A binder at this site on a Bsp6I family type II restriction endonuclease has to cover leucine, proline and tyrosine side chains while accommodating the acidic and basic groups around them. Much of that mixed surface is made of loops, with a helical stretch alongside.

Target sequence: MIKKEIELNLPEGNFKADIIEFEEKDRKKLLEIYNTWRTLCTKLNEMQARSVNLPEGLSESSFCLEMNCVRTTGGVKNSRGVKVNTSFDAYNTSNNKRIQVKACSVLPDLTSFGPKSIWDELYFVDFYRDGSWDGKFDIYKIETNDIYTNSVNAGQSFTDQQAQQRRPRFSIYSDIIIPKGLSPIKTGDLKI

Starting minibinder: QTAAEAYRELTRRYEDYLDGRDRSRSGPPFVFRFDGRTYRKRPRRERDFEELFRRLRRALRRER

Backbone model:
Amino acid sequence: MIKKEIELNLPEGNFKADIIEFEEKDRKKLLEIYNTWRTLCTKLNEMQARSVNLPEGLSESSFCLEMNCVRTTGGVKNSRGVKVNTSFDAYNTSNNKRIQVKACSVLPDLTSFGPKSIWDELYFVDFYRDGSWDGKFDIYKIETNDIYTNSVNAGQSFTDQQAQQRRPRFSIYSDIIIPKGLSPIKTGDLKI
Amino acid sequence: QTAAEAYRELTRRYEDYLDGRDRSRSGPPFVFRFDGRTYRKRPRRERDFEELFRRLRRALRRER
């Protein structure tokens, strides 16, 4: 993996961010982390305890490796070098899109969003699939409008809750993927 | 009832469980079809929900 600072070309102007570029050789490192996580979950299940969520660093890095995106690791800085309050998980340098990555590794996939979450594209990464633990993960692209218009609580939309400075919570899989019959745009495999 | 409808219903029950509105004792059981059989379940613990979600995920994959 290659750690560097790059310039981001955003609608709000030019910013700088610390990022990680992934290389094919990093797949073995991600697989090692995945196997450690699986061992932890197995031991918890032997004690009749619930599995733990897969770390965000693994899901975001697996997404970036598969999709040729860079992972953002530090704050975003403005032209004066001052850290700004902007939050996204990845960036596509080919089209300058800000990316949010949401993942499922324990069921169900109840996803929370911050009241000020910003993205150009959102992806859902399903590591659970059918619970076979074969090292594969399905990547879905979720249309932003489907998120914004989703009914999340008491007849309120996602957008209604954000306007109230709340944190919307819902299942992307149950509320969007299943009803719309979405297929993965890509399936990654850490065990190749 | 389809596997998709059952999955969405189980999700709603799990949200109630997380929010302290678990009605597993007093409400209707969770009913689903799997492998040509009809099951009636009353999940009470986190692990019970995980097992049911796993079964429904497998059913959804077969339908796709």

The starting design, the first lead, faced the target with two helices. It had 64 residues, so higher residue numbers always belong to the target. Nothing was measured experimentally: all structures and binding effects are computational predictions.

## Trial 1: T11L/L18D/E46I/F53E

T11L/L18D/E46I/F53E was strongly disfavored by the calculation. In the starting binder, Thr11 rested on the target's Ser174, Leu18 grazed Leu110 and Arg169, Glu46 paired with target Arg50, and Phe53 covered Leu107 and Pro108. The variant could not be placed reliably. A carboxylate facing that nonpolar pair was a plausible liability, though no swap was isolated.

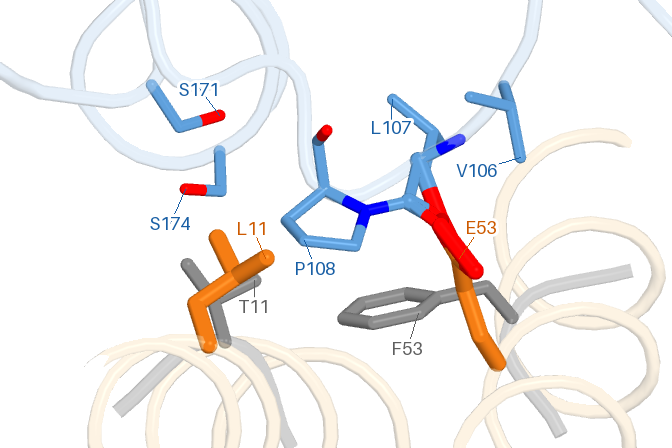
F53E and T11L near target Leu107, Pro108 and Ser174, with old side chains gray, new ones orange and target residues blue. Each close-up shows one of several predicted models, with close polar atoms joined by dashes; the text goes by what most predictions agree on, which may be fewer bonds.

## Trial 2: R58E

With R58E, predicted binding was essentially unchanged. The binder's Arg58 had hydrogen-bonded to the backbone of target Asp130, whereas glutamate found no lasting partner. Elsewhere, binder Arg8 gained a salt bridge to Asp175 while some packing on the target helix loosened. The Arg58 bond appeared dispensable here, but the swap was not kept.

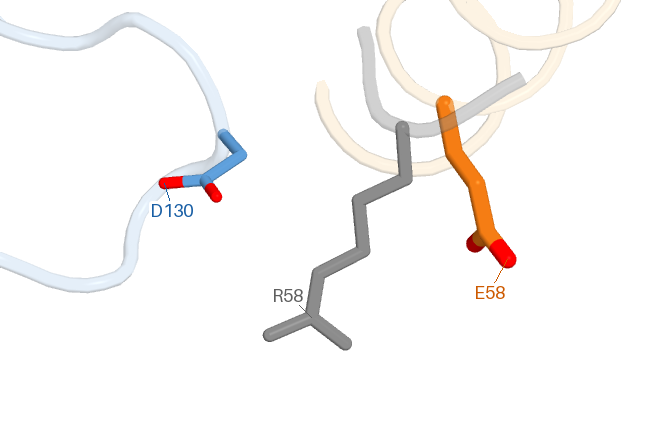
R58E beside target Asp130.

## Trial 3: E50D/R57Q

E50D/R57Q scored below the current lead. Binder position 50 made only glancing contacts with either acid. Gln57 preserved the arginine's packing on target Leu107, Tyr128 and Tyr173 and its hydrogen bond to the Arg129 backbone, but the salt bridge to Asp126 disappeared. Binder Arg61 also switched its salt bridge from Asp130 to Asp138. Losing the charge at 57 was the likelier cost.

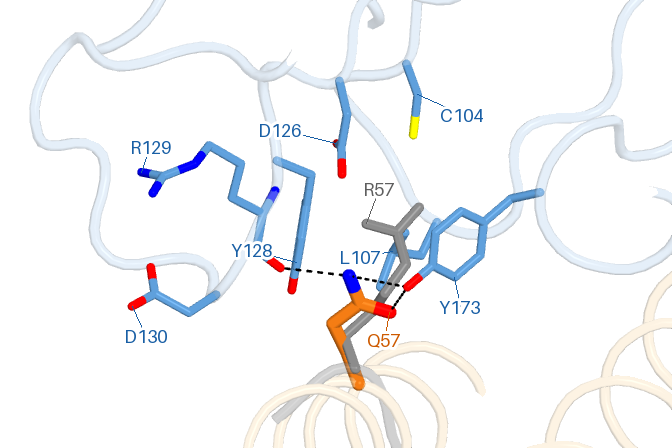
R57Q among target Leu107, Asp126, Tyr128, Arg129 and Tyr173.

## Trial 4: S24E/R54Y

Predicted affinity rose with S24E/R54Y, and this design became the current lead. Binder loop position 24 stayed off the target. On the second helix, Tyr54 lay against target Tyr128 as the arginine had, and also reached Gly131, while binder Glu50 settled against target Arg50. A flat ring may have suited this loop, although the two swaps were never separated.

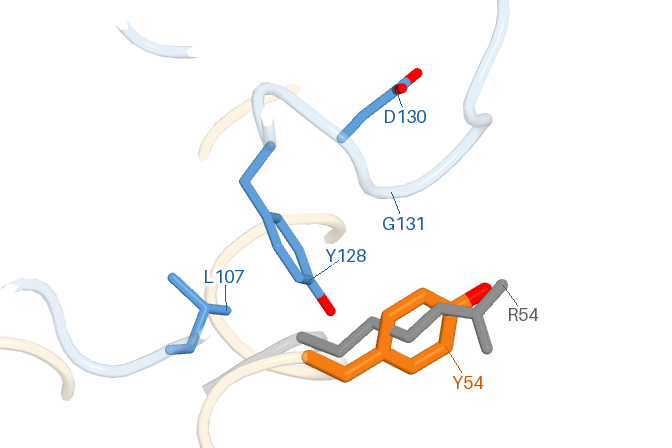
R54Y near target Tyr128 and Gly131.

## Trial 5: F53W

The F53W variant was expected to be a weaker binder than the current lead. Tryptophan covered the same target residues as phenylalanine, Leu107 and Pro108, so its larger ring won no new partner. Binder Asp19 lost its salt bridge to Arg169, and binder Tyr54 came off Tyr128. The added bulk may have disturbed how the helices sat.

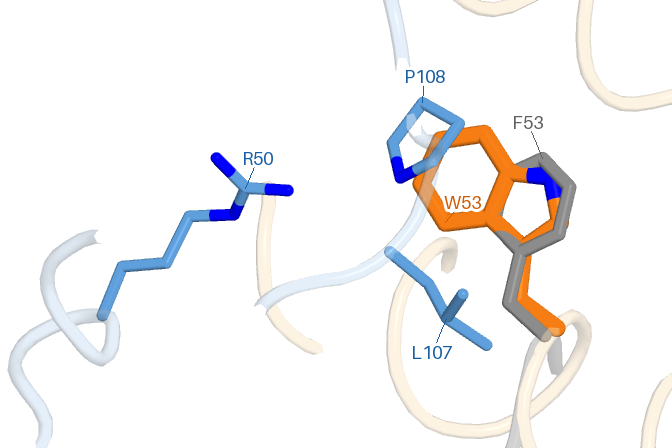
F53W against target Leu107 and Pro108.

## Trial 6: E15M

E15M improved predicted binding and was carried forward. Both glutamate and methionine at this first-helix position leaned on target Leu110. Methionine offers a flexible, nonpolar surface and avoids holding a charge against a leucine, which probably explained the gain. Binder Arg8 also picked up packing on Ile178, while binder Glu50 left target Arg50.

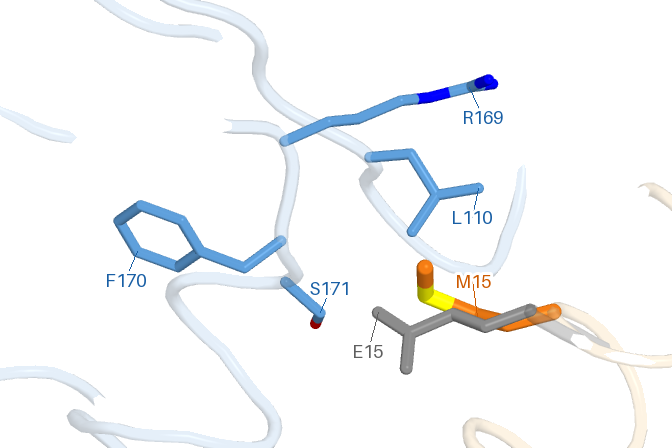
E15M beside target Leu110 and Arg169.

## Trial 7: Y7F/L60M

Predicted affinity fell sharply with Y7F/L60M. The binder's Tyr7 had sat on Tyr173, Ser174 and Ile178 of the target helix; phenylalanine gave up Ile178 and touched Leu107 instead. Met60 pressed on Tyr173 and Ile178, which leucine had only brushed, and binder Arg8 lost Ile178. Either the missing hydroxyl or the longer residue at 60 could have upset this cluster.

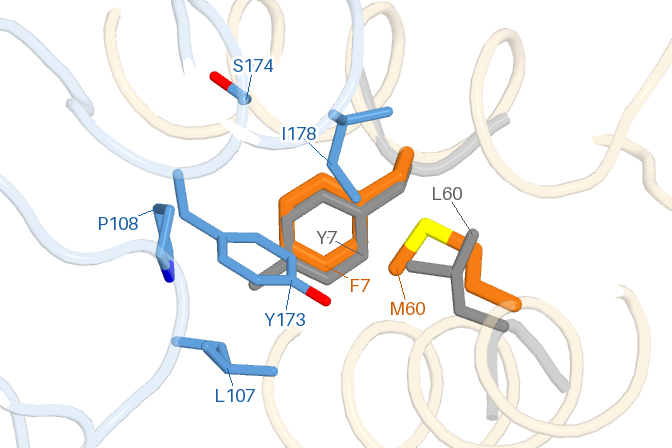
Y7F and L60M around target Leu107, Tyr173, Ser174 and Ile178.

## Trial 8: T11D/E46L/E50P/L60H

T11D/E46L/E50P/L60H scored far below the current lead, and the binder shifted on the target. Its Thr11 had packed on Pro108 and hydrogen-bonded to Ser174; aspartate lost both interactions and sat near the like-charged Asp175. Leu46 gave up the salt bridge to target Arg50, while His60 leaned on Ile178. Proline at binder position 50 may also have strained the second helix, leaving several possible causes.

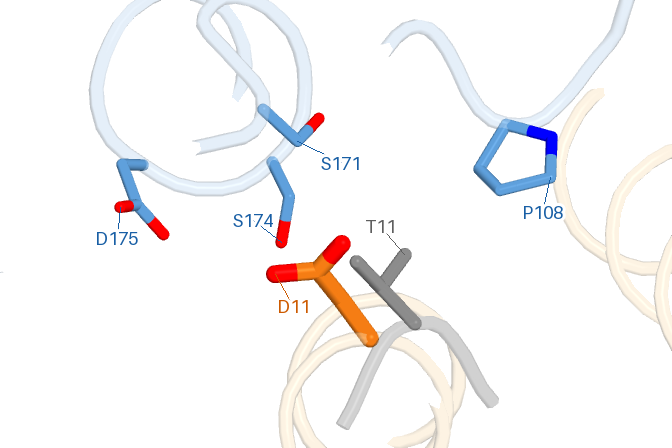
T11D near target Pro108, Ser174 and Asp175.

## Trial 9: Y7R/R58Q

Y7R/R58Q greatly reduced predicted binding. The binder's Arg7 formed a salt bridge with target Asp175 but abandoned Tyr173 and Ile178, and Gln58 kept only a light touch on Asp130. The binder moved, and its Arg8 let go of Ser174 and Ile178. Since an earlier lead had tolerated glutamate at 58, the lost tyrosine was the stronger suspect.

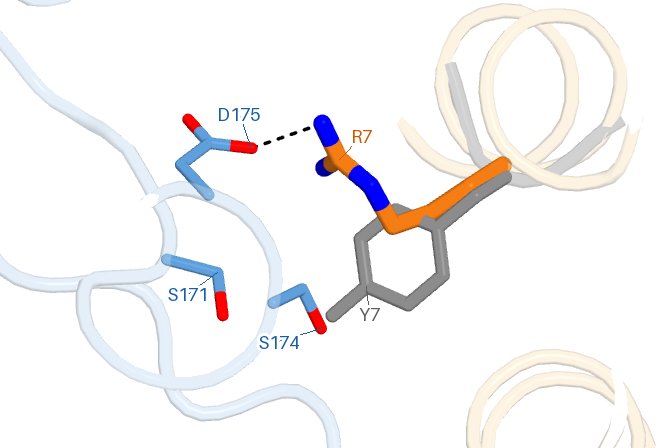
Y7R near target Ser174 and Asp175, with the old binder laid onto the new pose.

## Trial 10: Y7K/R58K

The Y7K/R58K design was expected to be a much weaker binder. Its Lys7 paired with target Asp175 at the expense of Tyr173 and Ile178, and Lys58 failed to hold Asp130. Again the pose moved and binder Arg8 lost contacts. An ion pair, which must compete with water, seemed a poor exchange for aromatic packing.

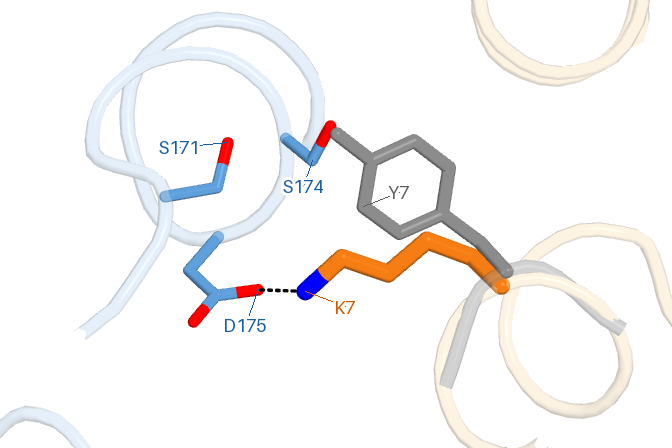
Y7K near target Ser174 and Asp175, with the old binder laid onto the new pose.

## Trial 11: L18I

L18I left predicted affinity about where it was, and the current lead stood. Both isomers only skimmed target Leu110 and Arg169, so branching probably mattered little at this edge. Binder Tyr54 slipped off Tyr128 without evident cost, suggesting that this contact was not essential.

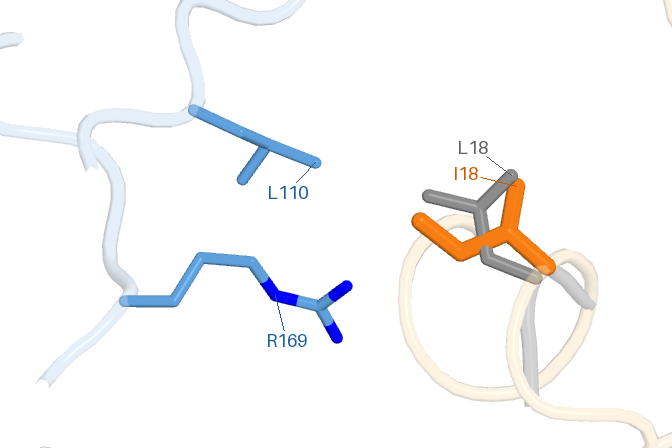
L18I beside target Leu110 and Arg169.

## Trial 12: F53I/R64P

The calculation heavily disfavored F53I/R64P. The binder's Ile53 reached target Leu107 but not Pro108, and Pro64 dropped the arginine's faint contacts with Ile177 and Leu182. On the first helix, Tyr7 and Arg8 lost Ile178, and Thr11 lost its hydrogen bond to Ser174. The shorter, branched residue at 53 may have supported the interface less well, though Pro64 could have contributed.

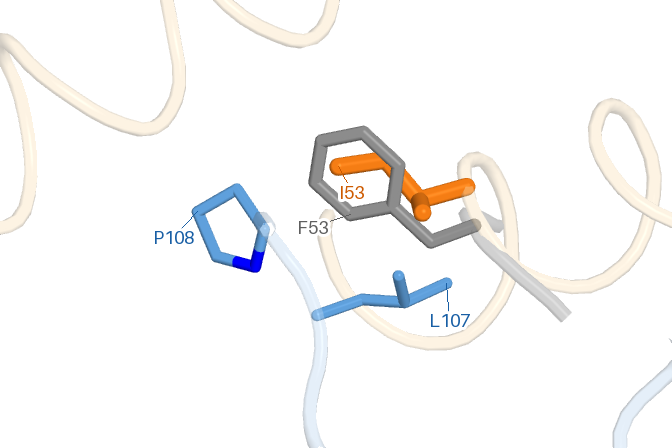
F53I against target Leu107 and Pro108.

## Trial 13: R8F/F53M/Y54G/R61K

R8F/F53M/Y54G/R61K scored far below the current lead and gave no trustworthy placement. Binder Arg8 had bonded to the Ser174 backbone and lain along Ile178 and Pro179; a phenylalanine side chain cannot donate that bond. The swaps also removed the rings facing Leu107, Pro108 and Tyr128, and shortened the residue at Asp130. Glycine tends to destabilize helices too, so the cause could not be narrowed down.

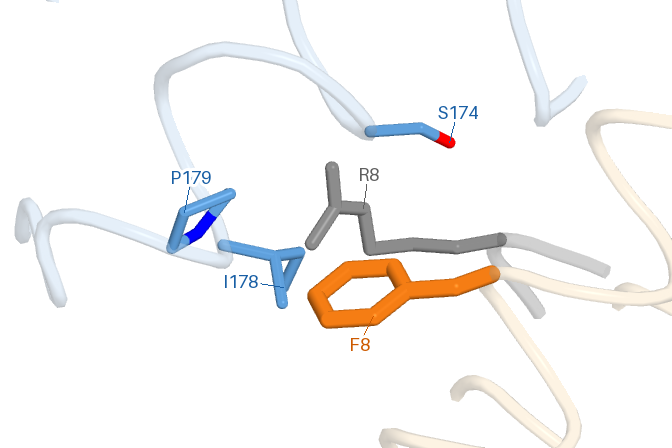
R8F near target Ser174, Ile178 and Pro179.

## Trial 14: Y7N/R8E/E50K/Y54K

Predicted binding was much reduced by Y7N/R8E/E50K/Y54K. On the binder's first helix, Asn7 hydrogen-bonded to target Ser174 but lacked the tyrosine's packing, Glu8 made no sustained contact, and Thr11 lost Ser174. On the second, Lys50 bonded to the Leu107 backbone, while Lys54 merely grazed Tyr128 and its neighbors. The new hydrogen bonds apparently could not replace the grip on the target helix.

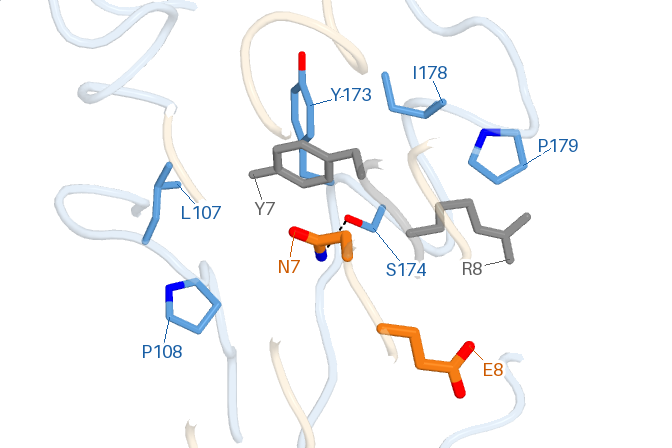
Y7N and R8E facing target Tyr173, Ser174, Ile178 and Pro179.

## Trial 15: A3I/L18I/R47E/R55I

A3I/L18I/R47E/R55I scored above the current lead and replaced it. Binder positions 3 and 55 had no stable target contact before or after, Ile18 still skimmed Leu110 and Arg169, and Glu47 gave up the arginine's packing on target Gln48. Elsewhere, binder Leu60 closed onto Tyr173 and Tyr54 eased off Tyr128. These contacts did not clearly explain the gain, and L18I alone had been neutral.

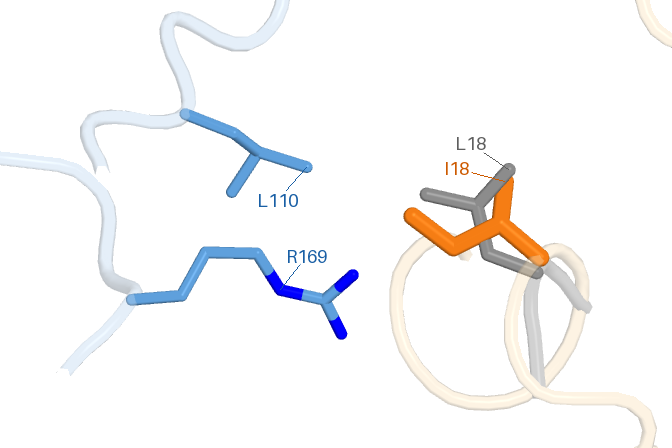
L18I near target Leu110 and Arg169.

## Trial 16: F53Y/Y54E

With F53Y/Y54E, predicted affinity fell. The binder's Tyr53 still covered target Leu107 and Pro108, while Glu54 brushed only Tyr128, losing light contacts with Asp130 and Gly131. Packing also lapsed between binder Thr11 and Pro108, and between binder Arg57 and Arg129. A hydroxyl beside the nonpolar patch or an acid near Asp130 could have been responsible.

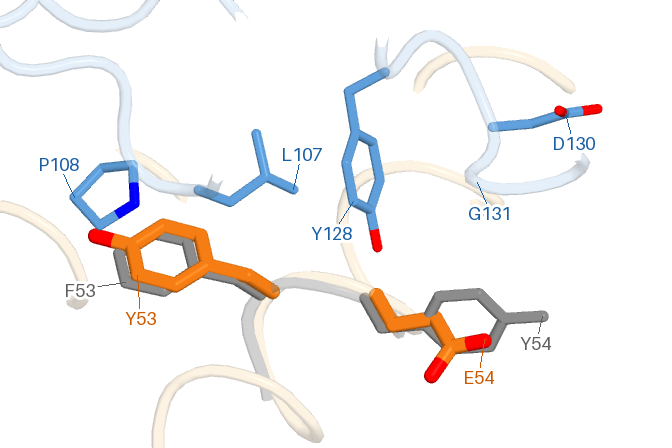
F53Y and Y54E near target Leu107, Pro108, Tyr128 and Asp130.

## The final design

The best design came from trial 15 and carried A3I/E15M/L18I/S24E/R47E/R54Y/R55I. It was expected to be a much stronger binder than the start, and its interface was modelled with confidence.

Final sequence: QTIAEAYRELTRRYMDYIDGRDRERSGPPFVFRFDGRTYRKRPRREEDFEELFYILRRALRRER

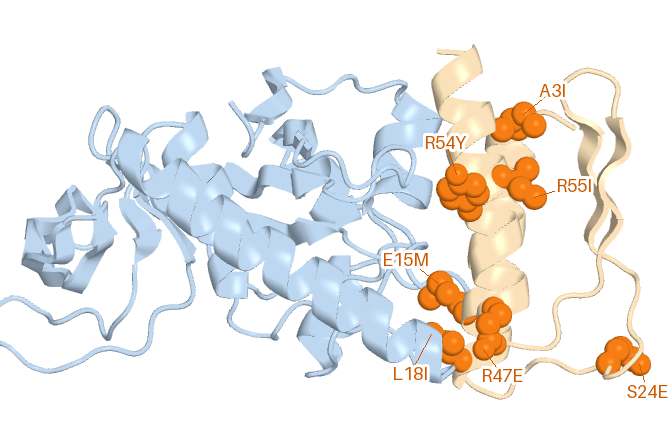
The whole final complex, with the target pale blue, the binder pale orange and side chains that differ from the start as orange spheres.

## What the target wants

The predictions favor nonpolar cover for the target's Leu107, Pro108 and Leu110, supplied by binder Phe53, Tyr14 and Met15. Methionine in place of glutamate at 15 was the only gain traced to a single swap. Against the target helix, they favor tyrosine at binder position 7 and leucine at 60 to pack on Tyr173 and Ile178, with Arg8 and the small, polar Thr11 hydrogen-bonding to Ser174. Evidence for those four came from combined swaps.

Charge is favored where it has a partner, notably binder Arg57, which packed on Leu107, Tyr128 and Tyr173 while pairing with Asp126. The final model also paired binder Asp19 with Arg169, Glu46 with target Arg50, and Arg61 with Asp138. Binder positions 18 and 58 each tolerated a swap, and Tyr54 arrived with a gain but ended with only light contacts.

The predictions argue against replacing binder Phe53, even with a larger ring, or trading Tyr7 for a salt bridge to Asp175. Designs that removed the charge at binder position 57, or put acids at 8 or 11 on the face that meets the target helix, were also disfavored.